# Sequence changes in a nanobody against a Hymenobacter STAS/SEC14 protein

The target is a STAS/SEC14 domain-containing protein from Hymenobacter.

Target sequence: MMPLLYFENAMGRVLEHPNGYALIRYHAGKRTLADVQDLLTNLGRLLQKRGWFKLLSDQRLLSPLSEEEQALILDYWQARQFMFGATVGAVLLANNHNTRLSFARVREQAHGSLRYHQFDSELAADVWLRQLER

Starting nanobody (VHH), numbered sequentially along the chain: QVQLVESGGGLVQAGGTLKLSCAASGSTSSINLYAWYRQAPGKQRELVASIASNGKTAYADSVKGRFTISKDNAENTLYLRMNSLKPEDTAVYYCKAFSFPDGRLSTYWGQGTQVTVSS

Folding the sequences together gives this model.
């Protein structure tokens, strides 16, 4: 079955994956901080709606995160982890080097609130996600 | 909407104790999580301690066993009791609140209060 579109804006798409996880496909190009806020909000709503704790984050086209975007993402995952428990993510690494650096800064500051593993292929990420149990 | 005002900072000798307060006002019933952050000169702001509306707490490793976060719900006041203070605890301390109404995150910061620990 194909992933089902749940939400889309300038930052990317949030999809329901048939293998039981949320899928984010980031768009290239410009976005606003409100786009980041709305994408994260809808991701959280999907995870809550389905009772899911797993995420595939396709960052390959993602442009570098501004300091404001990094702070928002960090705040979101810290608050969410505290309220709802850990979300486990598989990440397809950004092609842009500066995007990889800016996301690494978020990861360092999260101190475990953002648990993820990096993969070179979506197939490998999917296999890994399907194996996880609470 | 939500206003946070810190107090209780000051100058203290190493090994000493301080208790920081954060008075919360406004739409405080929507707050899910309170936290203390700190920022030392030239460093990034870091999380120190958190307390959720259900009373669950968490601490940074660097302060575990020395600092205690608590909240007085009747007074809408968040506290950070800091024992066994060290010079490396010197920083501006900030109160922060997180609200998740309908799944949308809003955050609110206080103005900060200076803590200086002399050796």
């Amino acid at each position: 079955m194909m992933p089902l579109l749940y939400f889309e804006n300038a930052m990317g798409r949030v999809l329901e994956h048939p293998n039981g996880y949320a899928l984010i496909r980031y768009h290239a190009g410009k976005r606003t901080l409100a786009d980041v806020q709305d994408l994260l909000t809808n991701l959280g709503r999907l995870l809550q709606k389905r009772g899911w704790f797993k995420l595939l984050s396709d960052q390959r086209l993602l442009s570098p995160l501004s300091e404001e975007e990094q702070a928002l993402i960090l705040d979101y995952w810290q608050a969410r982890q505290f309220m709802f428990g850990a979300t486990v993510g598989a990440v397809l690494l950004a092609n842009n080097h500066n995007t990889r650096l800016s996301f690494a800064r978020v990861r360092e500051q999260a101190h475990g609130s953002l648990r993820y593993h990096q993969f070179d292929s979506e197939l490998a990420a999917d296999v890994w996600l399907r194996q996880l149990e609470r | 909407q939500v206003q946070l005002v810190e107090s209780g900072g000051g100058l203290v000798q190493a090994g000493g104790t301080l208790k920081l307060s954060c008075a919360a006002s406004g739409s405080t019933s929507s707050i899910n999580l309170y936290a203390w952050y700190r920022q030392a000169p030239g460093k990034q702001r870091e999380l120190v301690a958190s307390i959720a509306s259900n009373g669950k707490t968490a601490y940074a490793d660097s302060v575990k066993g020395r600092f205690t976060i608590s909240k007085d719900n009747a007074e809408n006041t968040l506290y950070l009791r800091m024992n066994s203070l060290k010079p490396e605890d010197t920083a501006v301390y900030y109160c922060k609140a997180f609200s998740f109404p309908d799944g949308r995150l809003s955050t609110y910061w206080g103005q900060g209060t200076q803590v200086t620990v002399s050796s």

All structures and shifts in binding described here are computed predictions, not measurements.

## Round 1: Gly103Leu

Relative to the starting design, Gly103Leu improves predicted binding. The CDR3 glycine only grazes target Thr41, whereas leucine lies against target Gly44, Arg45, Gln48 and Phe84, and binder Arg104 now meets Thr41. The gain probably comes from covering helical surface that glycine leaves bare. This design becomes the baseline.

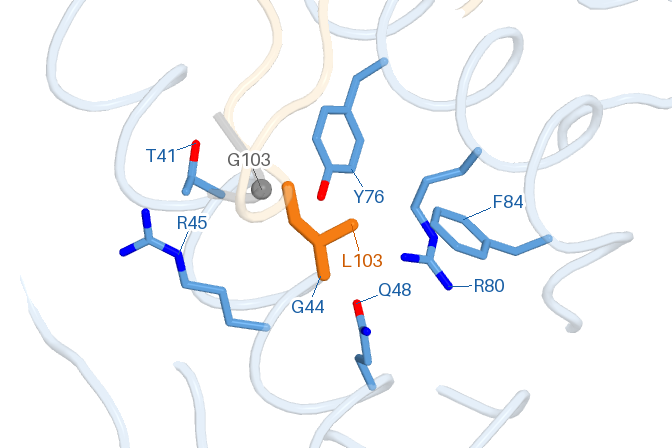
Gly103Leu, with the old residue in gray, the new side chain in orange and target residues, including Gly44, Arg45, Gln48 and Phe84, in blue. Each close-up shows one of several predicted models, with close polar atoms joined by dashes; a bond that most other predictions lack is treated as absent in the text.

## Round 2: Asn32Asp and Leu103Phe

If Asn32Asp and Leu103Phe are introduced together, binding is expected to stay about the same. In CDR1, aspartate touches target Met83 as asparagine does. Phe103 keeps leucine's partners and adds a backbone hydrogen bond to target Thr41, which binder Arg104 no longer reaches. Both changes seem tolerated, though opposing effects could cancel. Neither is kept.

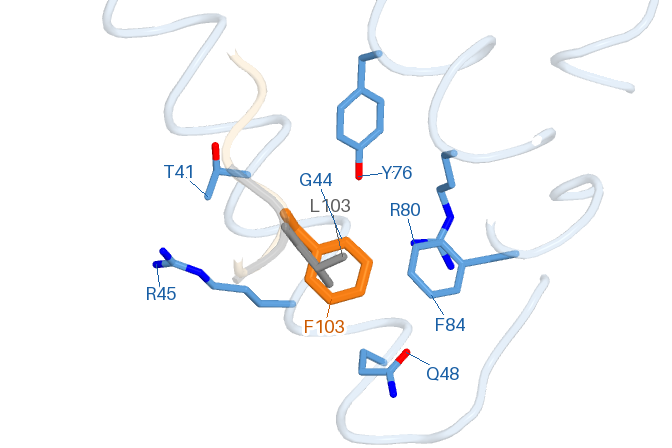
Leu103Phe among target residues including Thr41, Gly44, Arg45, Gln48 and Phe84.

## Round 3: Leu33Gly

Following Leu33Gly, the modelled complex shows severely impaired binding. The CDR1 leucine rests on target Phe82, while glycine merely brushes target Met83, and the binder shifts position. Binder Pro101 gains contacts with target Thr41, Gly44 and Arg45, but binder Phe98 leaves target Asp75 and binder Asp102 loses its backbone hydrogen bond to Arg45. The penalty may reflect this wider rearrangement. The baseline stands.

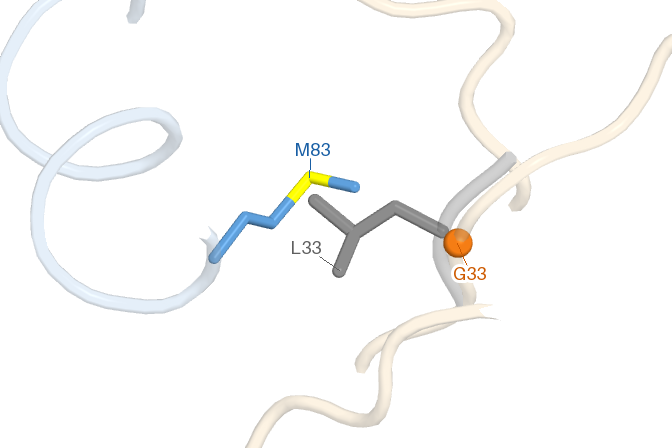
Leu33Gly near target Met83, with the old binder laid onto the new pose.

## Round 4: Leu103Ile

With Leu103Ile, computed binding drops sharply. Isoleucine abandons leucine's partners for target Gln37, Leu40, Leu72 and Tyr76, with a backbone hydrogen bond to Thr41. Binder Asp102 loses both its salt bridge and its hydrogen bond to target Arg45. Isoleucine branches next to the backbone, which plausibly forces a different loop shape despite its similar size. Leu103 stays.

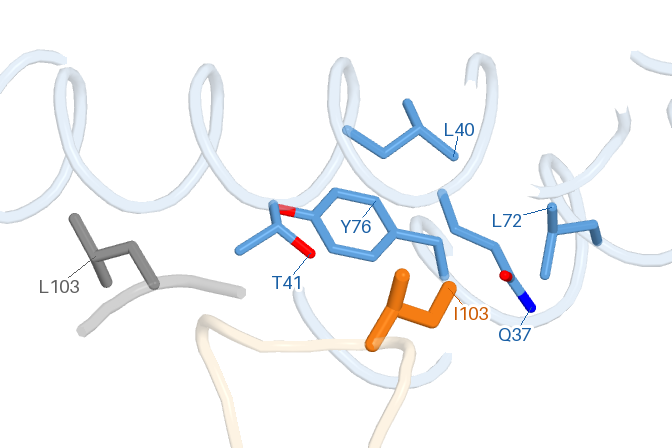
Leu103Ile with target Gln37, Leu40, Thr41, Leu72 and Tyr76, the old binder superimposed on the new pose.

## Round 5: Thr57Ile

With Thr57Ile in place, the binder is predicted to match the baseline. Either side chain at this CDR2 position only skims target Phe82, so the added hydrophobic surface probably has little to bury against. The change is not adopted.

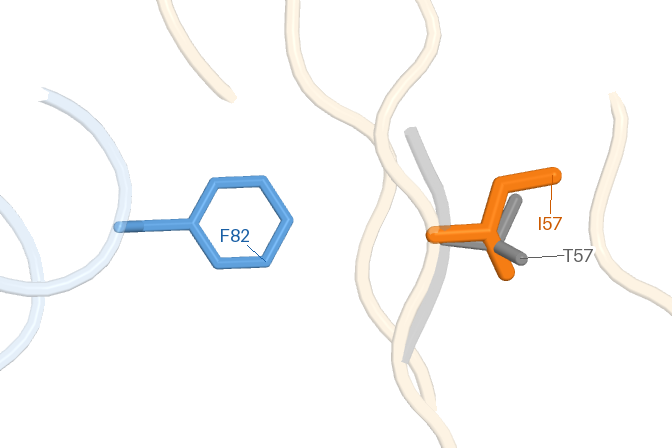
Thr57Ile beside target Phe82.

## Round 6: Lys56Ile and Phe98Ile

The Lys56Ile and Phe98Ile changes together hurt predicted binding. Position 56 in CDR2 still contacts target Phe82, and position 98 in CDR3 still contacts target Asp75. Elsewhere, binder Asn32 parts from target Met83 and binder Asp102 loses its salt bridge, although binder Gln44 gains a hydrogen bond to target Glu67. The Phe98 ring may help seat CDR3, but neither change is tested alone. Both are dropped.

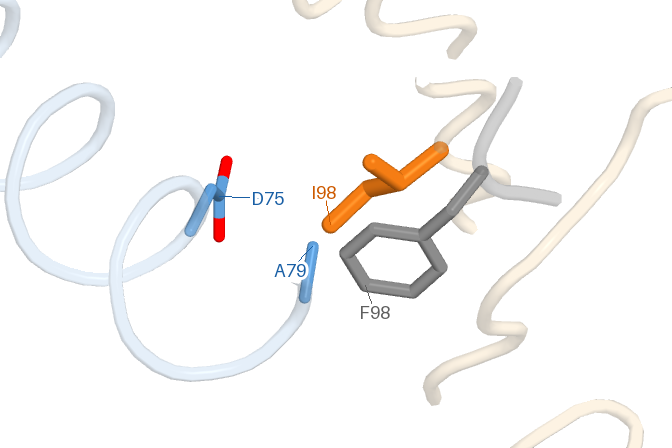
Phe98Ile with target Asp75 and Ala79.

## Round 7: Asp102Asn

Relative to the baseline, Asp102Asn leaves modelled binding essentially unchanged. The neutral amide gives up the salt bridge to target Arg45 but preserves the backbone hydrogen bond. The charge at this CDR3 position thus appears dispensable, as is common for ion pairs exposed to water. The baseline keeps aspartate.

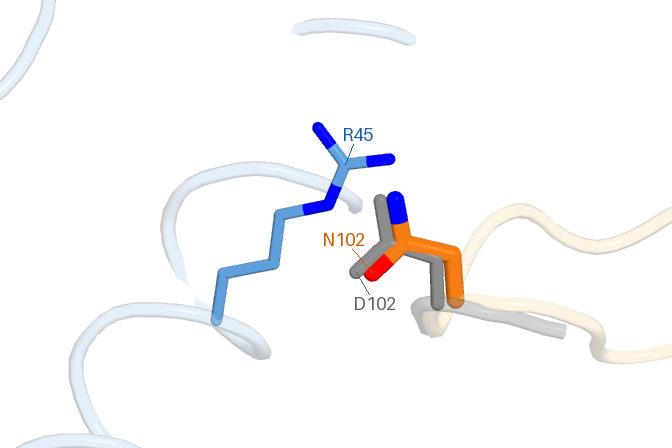
Asp102Asn next to target Arg45.

## Round 8: Phe100Asn

If Phe100Asn is introduced, binding is expected to weaken. The CDR3 phenylalanine sits against target Tyr76, Ala79 and Arg80, while asparagine reaches only target Met83. A short polar side chain is probably poor cover for this largely nonpolar patch. The change is discarded.

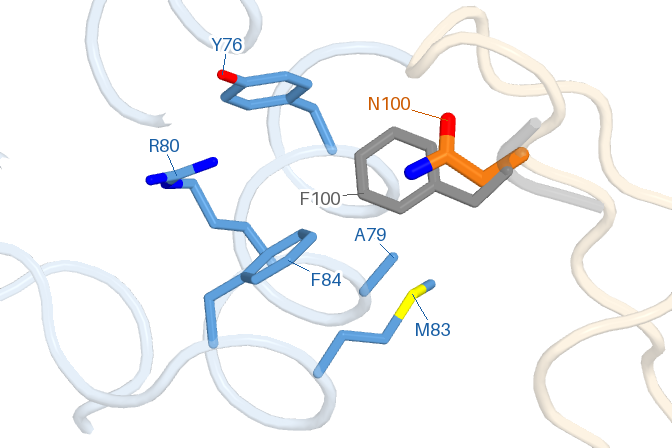
Phe100Asn with target Tyr76, Ala79, Arg80, Met83 and Phe84.

## Round 9: Ile51Val

Following Ile51Val, the complex shows about the same computed binding. This CDR2 isoleucine has only a marginal contact with target Phe82, and valine has no lasting one, so little seems at stake. The baseline is unaltered.

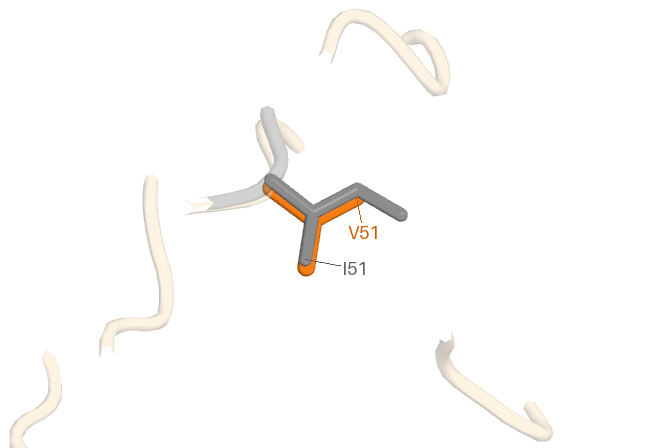
Ile51Val, with no target residue close enough to be drawn.

## Round 10: Asn32Val and Phe100Leu

With Asn32Val and Phe100Leu, predicted binding rises. Val32 keeps the contact with target Met83 and adds Ala79. Leu100 retains target Tyr76 and Arg80 and trades Ala79 for Met83, while binder Leu103 slips off target Gln48. The two aliphatic side chains may fit this helical face better as a pair, but their contributions cannot be separated. Both enter the baseline.

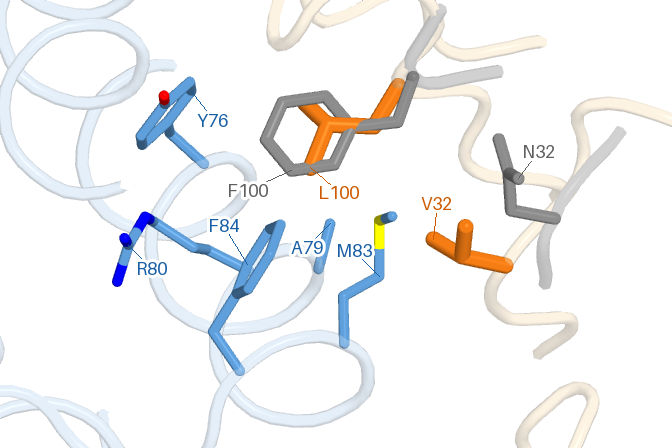
Phe100Leu and Asn32Val with target Tyr76, Ala79, Arg80, Met83 and Phe84.

## Round 11: Ala52Ser

With Ala52Ser in place, the binder is modelled as roughly equal to the baseline. Both small CDR2 residues lie against target Phe82, and the hydroxyl gains no hydrogen bond to the target. Alanine is retained.

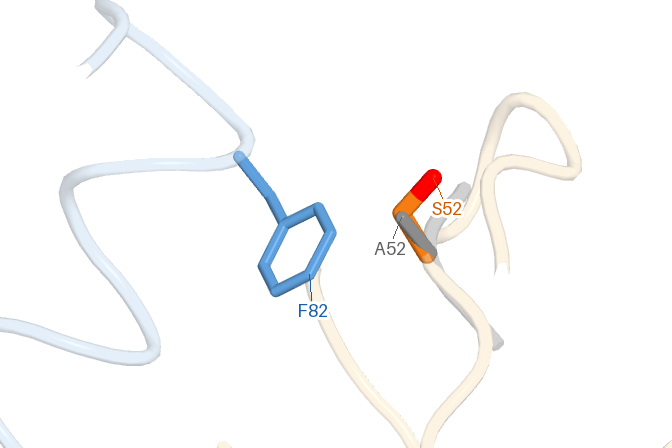
Ala52Ser beside target Phe82.

## Round 12: Asn54Ser

The Asn54Ser change is neutral for predicted binding. Asparagine makes a glancing contact with target Phe82 and serine makes no consistent one, suggesting that this part of CDR2 is peripheral. The change is not carried forward.

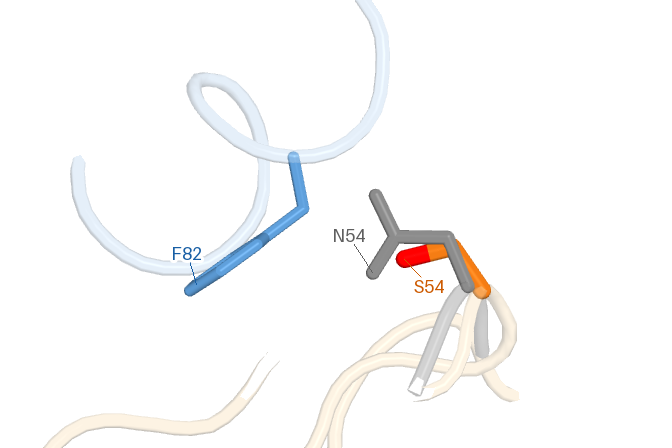
Asn54Ser with target Phe82.

## Round 13: Leu100Ala

Relative to the baseline, computed binding deteriorates with Leu100Ala. Alanine still touches target Met83 but falls short of Tyr76 and Arg80. Nearby, binder Leu103 exchanges target Gly44 for Gln48. As with asparagine, the likely problem is too little reach across the helix. Leu100 stays.

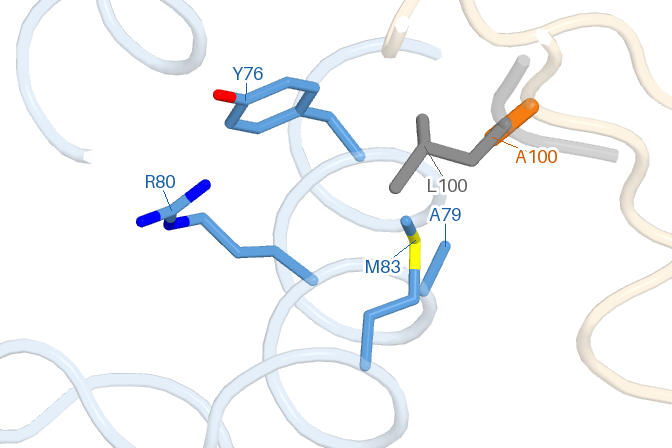
Leu100Ala with target Tyr76, Ala79, Arg80 and Met83.

## Round 14: Leu33Gly

If Leu33Gly is introduced into the current baseline, binding is expected to improve. Glycine gives up most of leucine's contact with target Phe82, but binder Val32 and Ser50 now meet that ring as Lys56 leaves it. Binder Phe98 also gains target Gln78.

The same change is strongly unfavorable in round 3, where the binder differs only in having Asn32 and Phe100. With Val32 and Leu100 present, removing the side chain may let its neighbors close around Phe82 without unseating the binder. Gly33 joins the baseline.

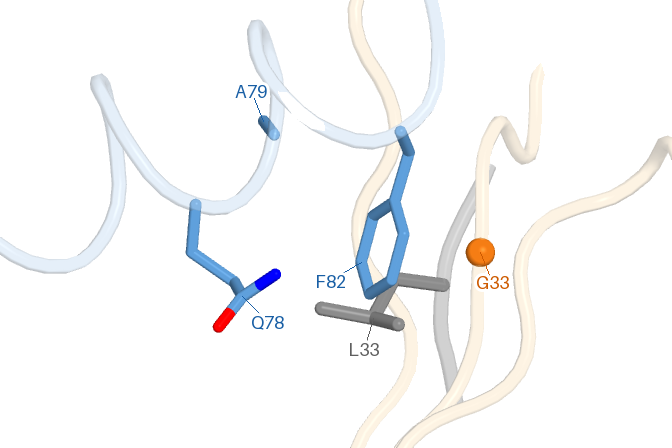
Leu33Gly with target Gln78, Ala79 and Phe82.

## Round 15: Leu100Trp

Following Leu100Trp, the modelled complex shows impaired binding. Tryptophan keeps target Tyr76, Ala79, Arg80 and Met83 and extends to Phe84. However, binder Leu103 loses Phe84, binder Phe98 loses Ala79, and the Asp102 salt bridge to target Arg45 breaks. The bulky indole seems to gain its contact at the expense of the surrounding loop. The baseline keeps leucine.

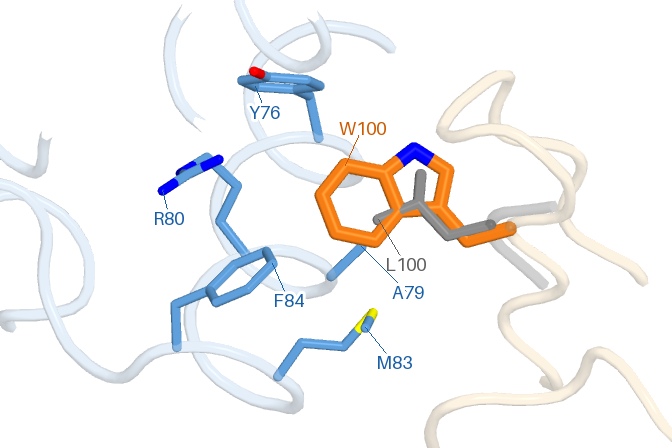
Leu100Trp with target Tyr76, Ala79, Arg80, Met83 and Phe84.

## Round 16: Val32Phe

With Val32Phe, predicted binding falls steeply. Phenylalanine keeps valine's contacts with target Phe82 and Met83 and loses only Ala79. The ring may be too large for the site, but the contacts alone do not explain so great a drop. Val32 remains.

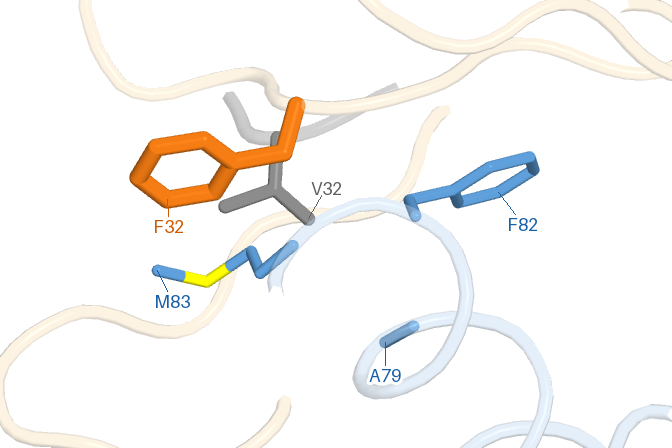
Val32Phe with target Ala79, Phe82 and Met83.

## Round 17: Ala52Trp

With Ala52Trp in place, the binder is predicted to underperform the baseline. Tryptophan reaches beyond target Phe82 to Ala79 and Met83, binder Asn54 hydrogen-bonds to the Phe82 backbone, and binder Lys56 returns to that residue. In exchange, binder Val32 loses Ala79 and Phe82, and binder Ser50 loses Phe82. The large ring apparently displaces better-fitting neighbors, and it is not kept.

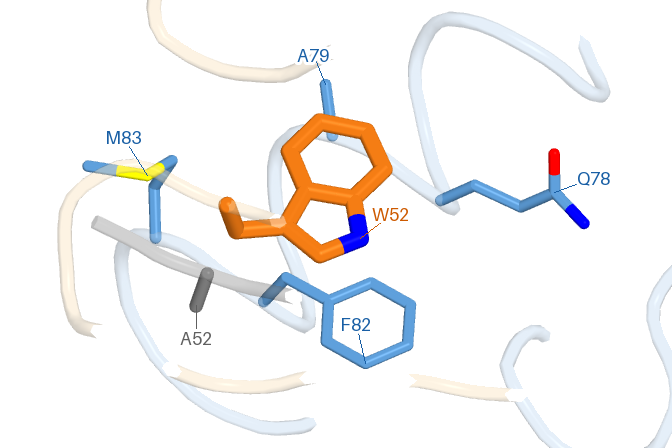
Ala52Trp with target Gln78, Ala79, Phe82 and Met83.

## Final design: Asn32Val, Leu33Gly, Phe100Leu and Gly103Leu

The best design is the one from round 14, which is predicted to bind far better than the starting nanobody and has a confidently modelled interface.

Final sequence: QVQLVESGGGLVQAGGTLKLSCAASGSTSSIVGYAWYRQAPGKQRELVASIASNGKTAYADSVKGRFTISKDNAENTLYLRMNSLKPEDTAVYYCKAFSLPDLRLSTYWGQGTQVTVSS

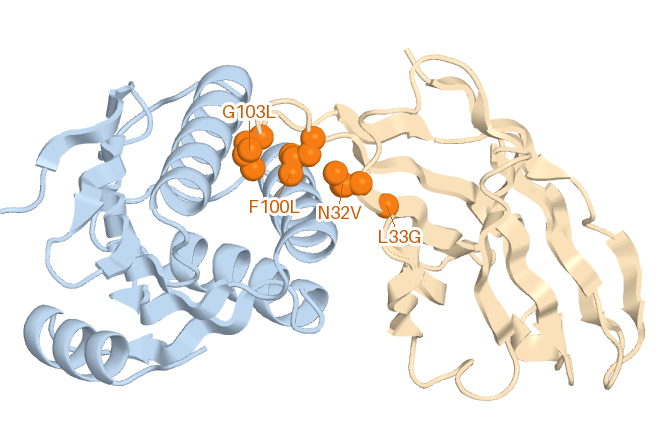
The whole final complex, with the target in pale blue, the binder in pale orange and side chains that differ from the start as orange spheres.

## What the predictions favor

The predictions favor medium-sized nonpolar side chains against the target's helices, with CDR3 carrying most of the interface. Binder Leu103 covers target Gly44, Arg45, Gln48 and Phe84, where phenylalanine may also serve. Binder Leu100 spans target Tyr76, Ala79, Arg80 and Met83. Around target Phe82, the favored binder residues are the aromatic Phe98 and a compact group: Val32, Ser50, and alanine or serine at 52. Glycine at 33 helps only in the design that already has Val32 and Leu100.

Salt bridges join binder Lys96, Asp102 and Arg104 to target Asp75, Arg45 and Asp38, respectively. The charge at 102 appears optional. The other bridges are untested, as are the contacts of binder Leu105 and Thr107 around target Asp75.

The predictions argue against isoleucine at binder position 103, short side chains at 100, tryptophan at 52 or 100, phenylalanine at 32, and paired isoleucines at 56 and 98. The changes tried at 51, 54 and 57 make little difference. On this surface, added bulk appears to pay where it fills unused space, and to cost where it takes contacts from neighboring residues.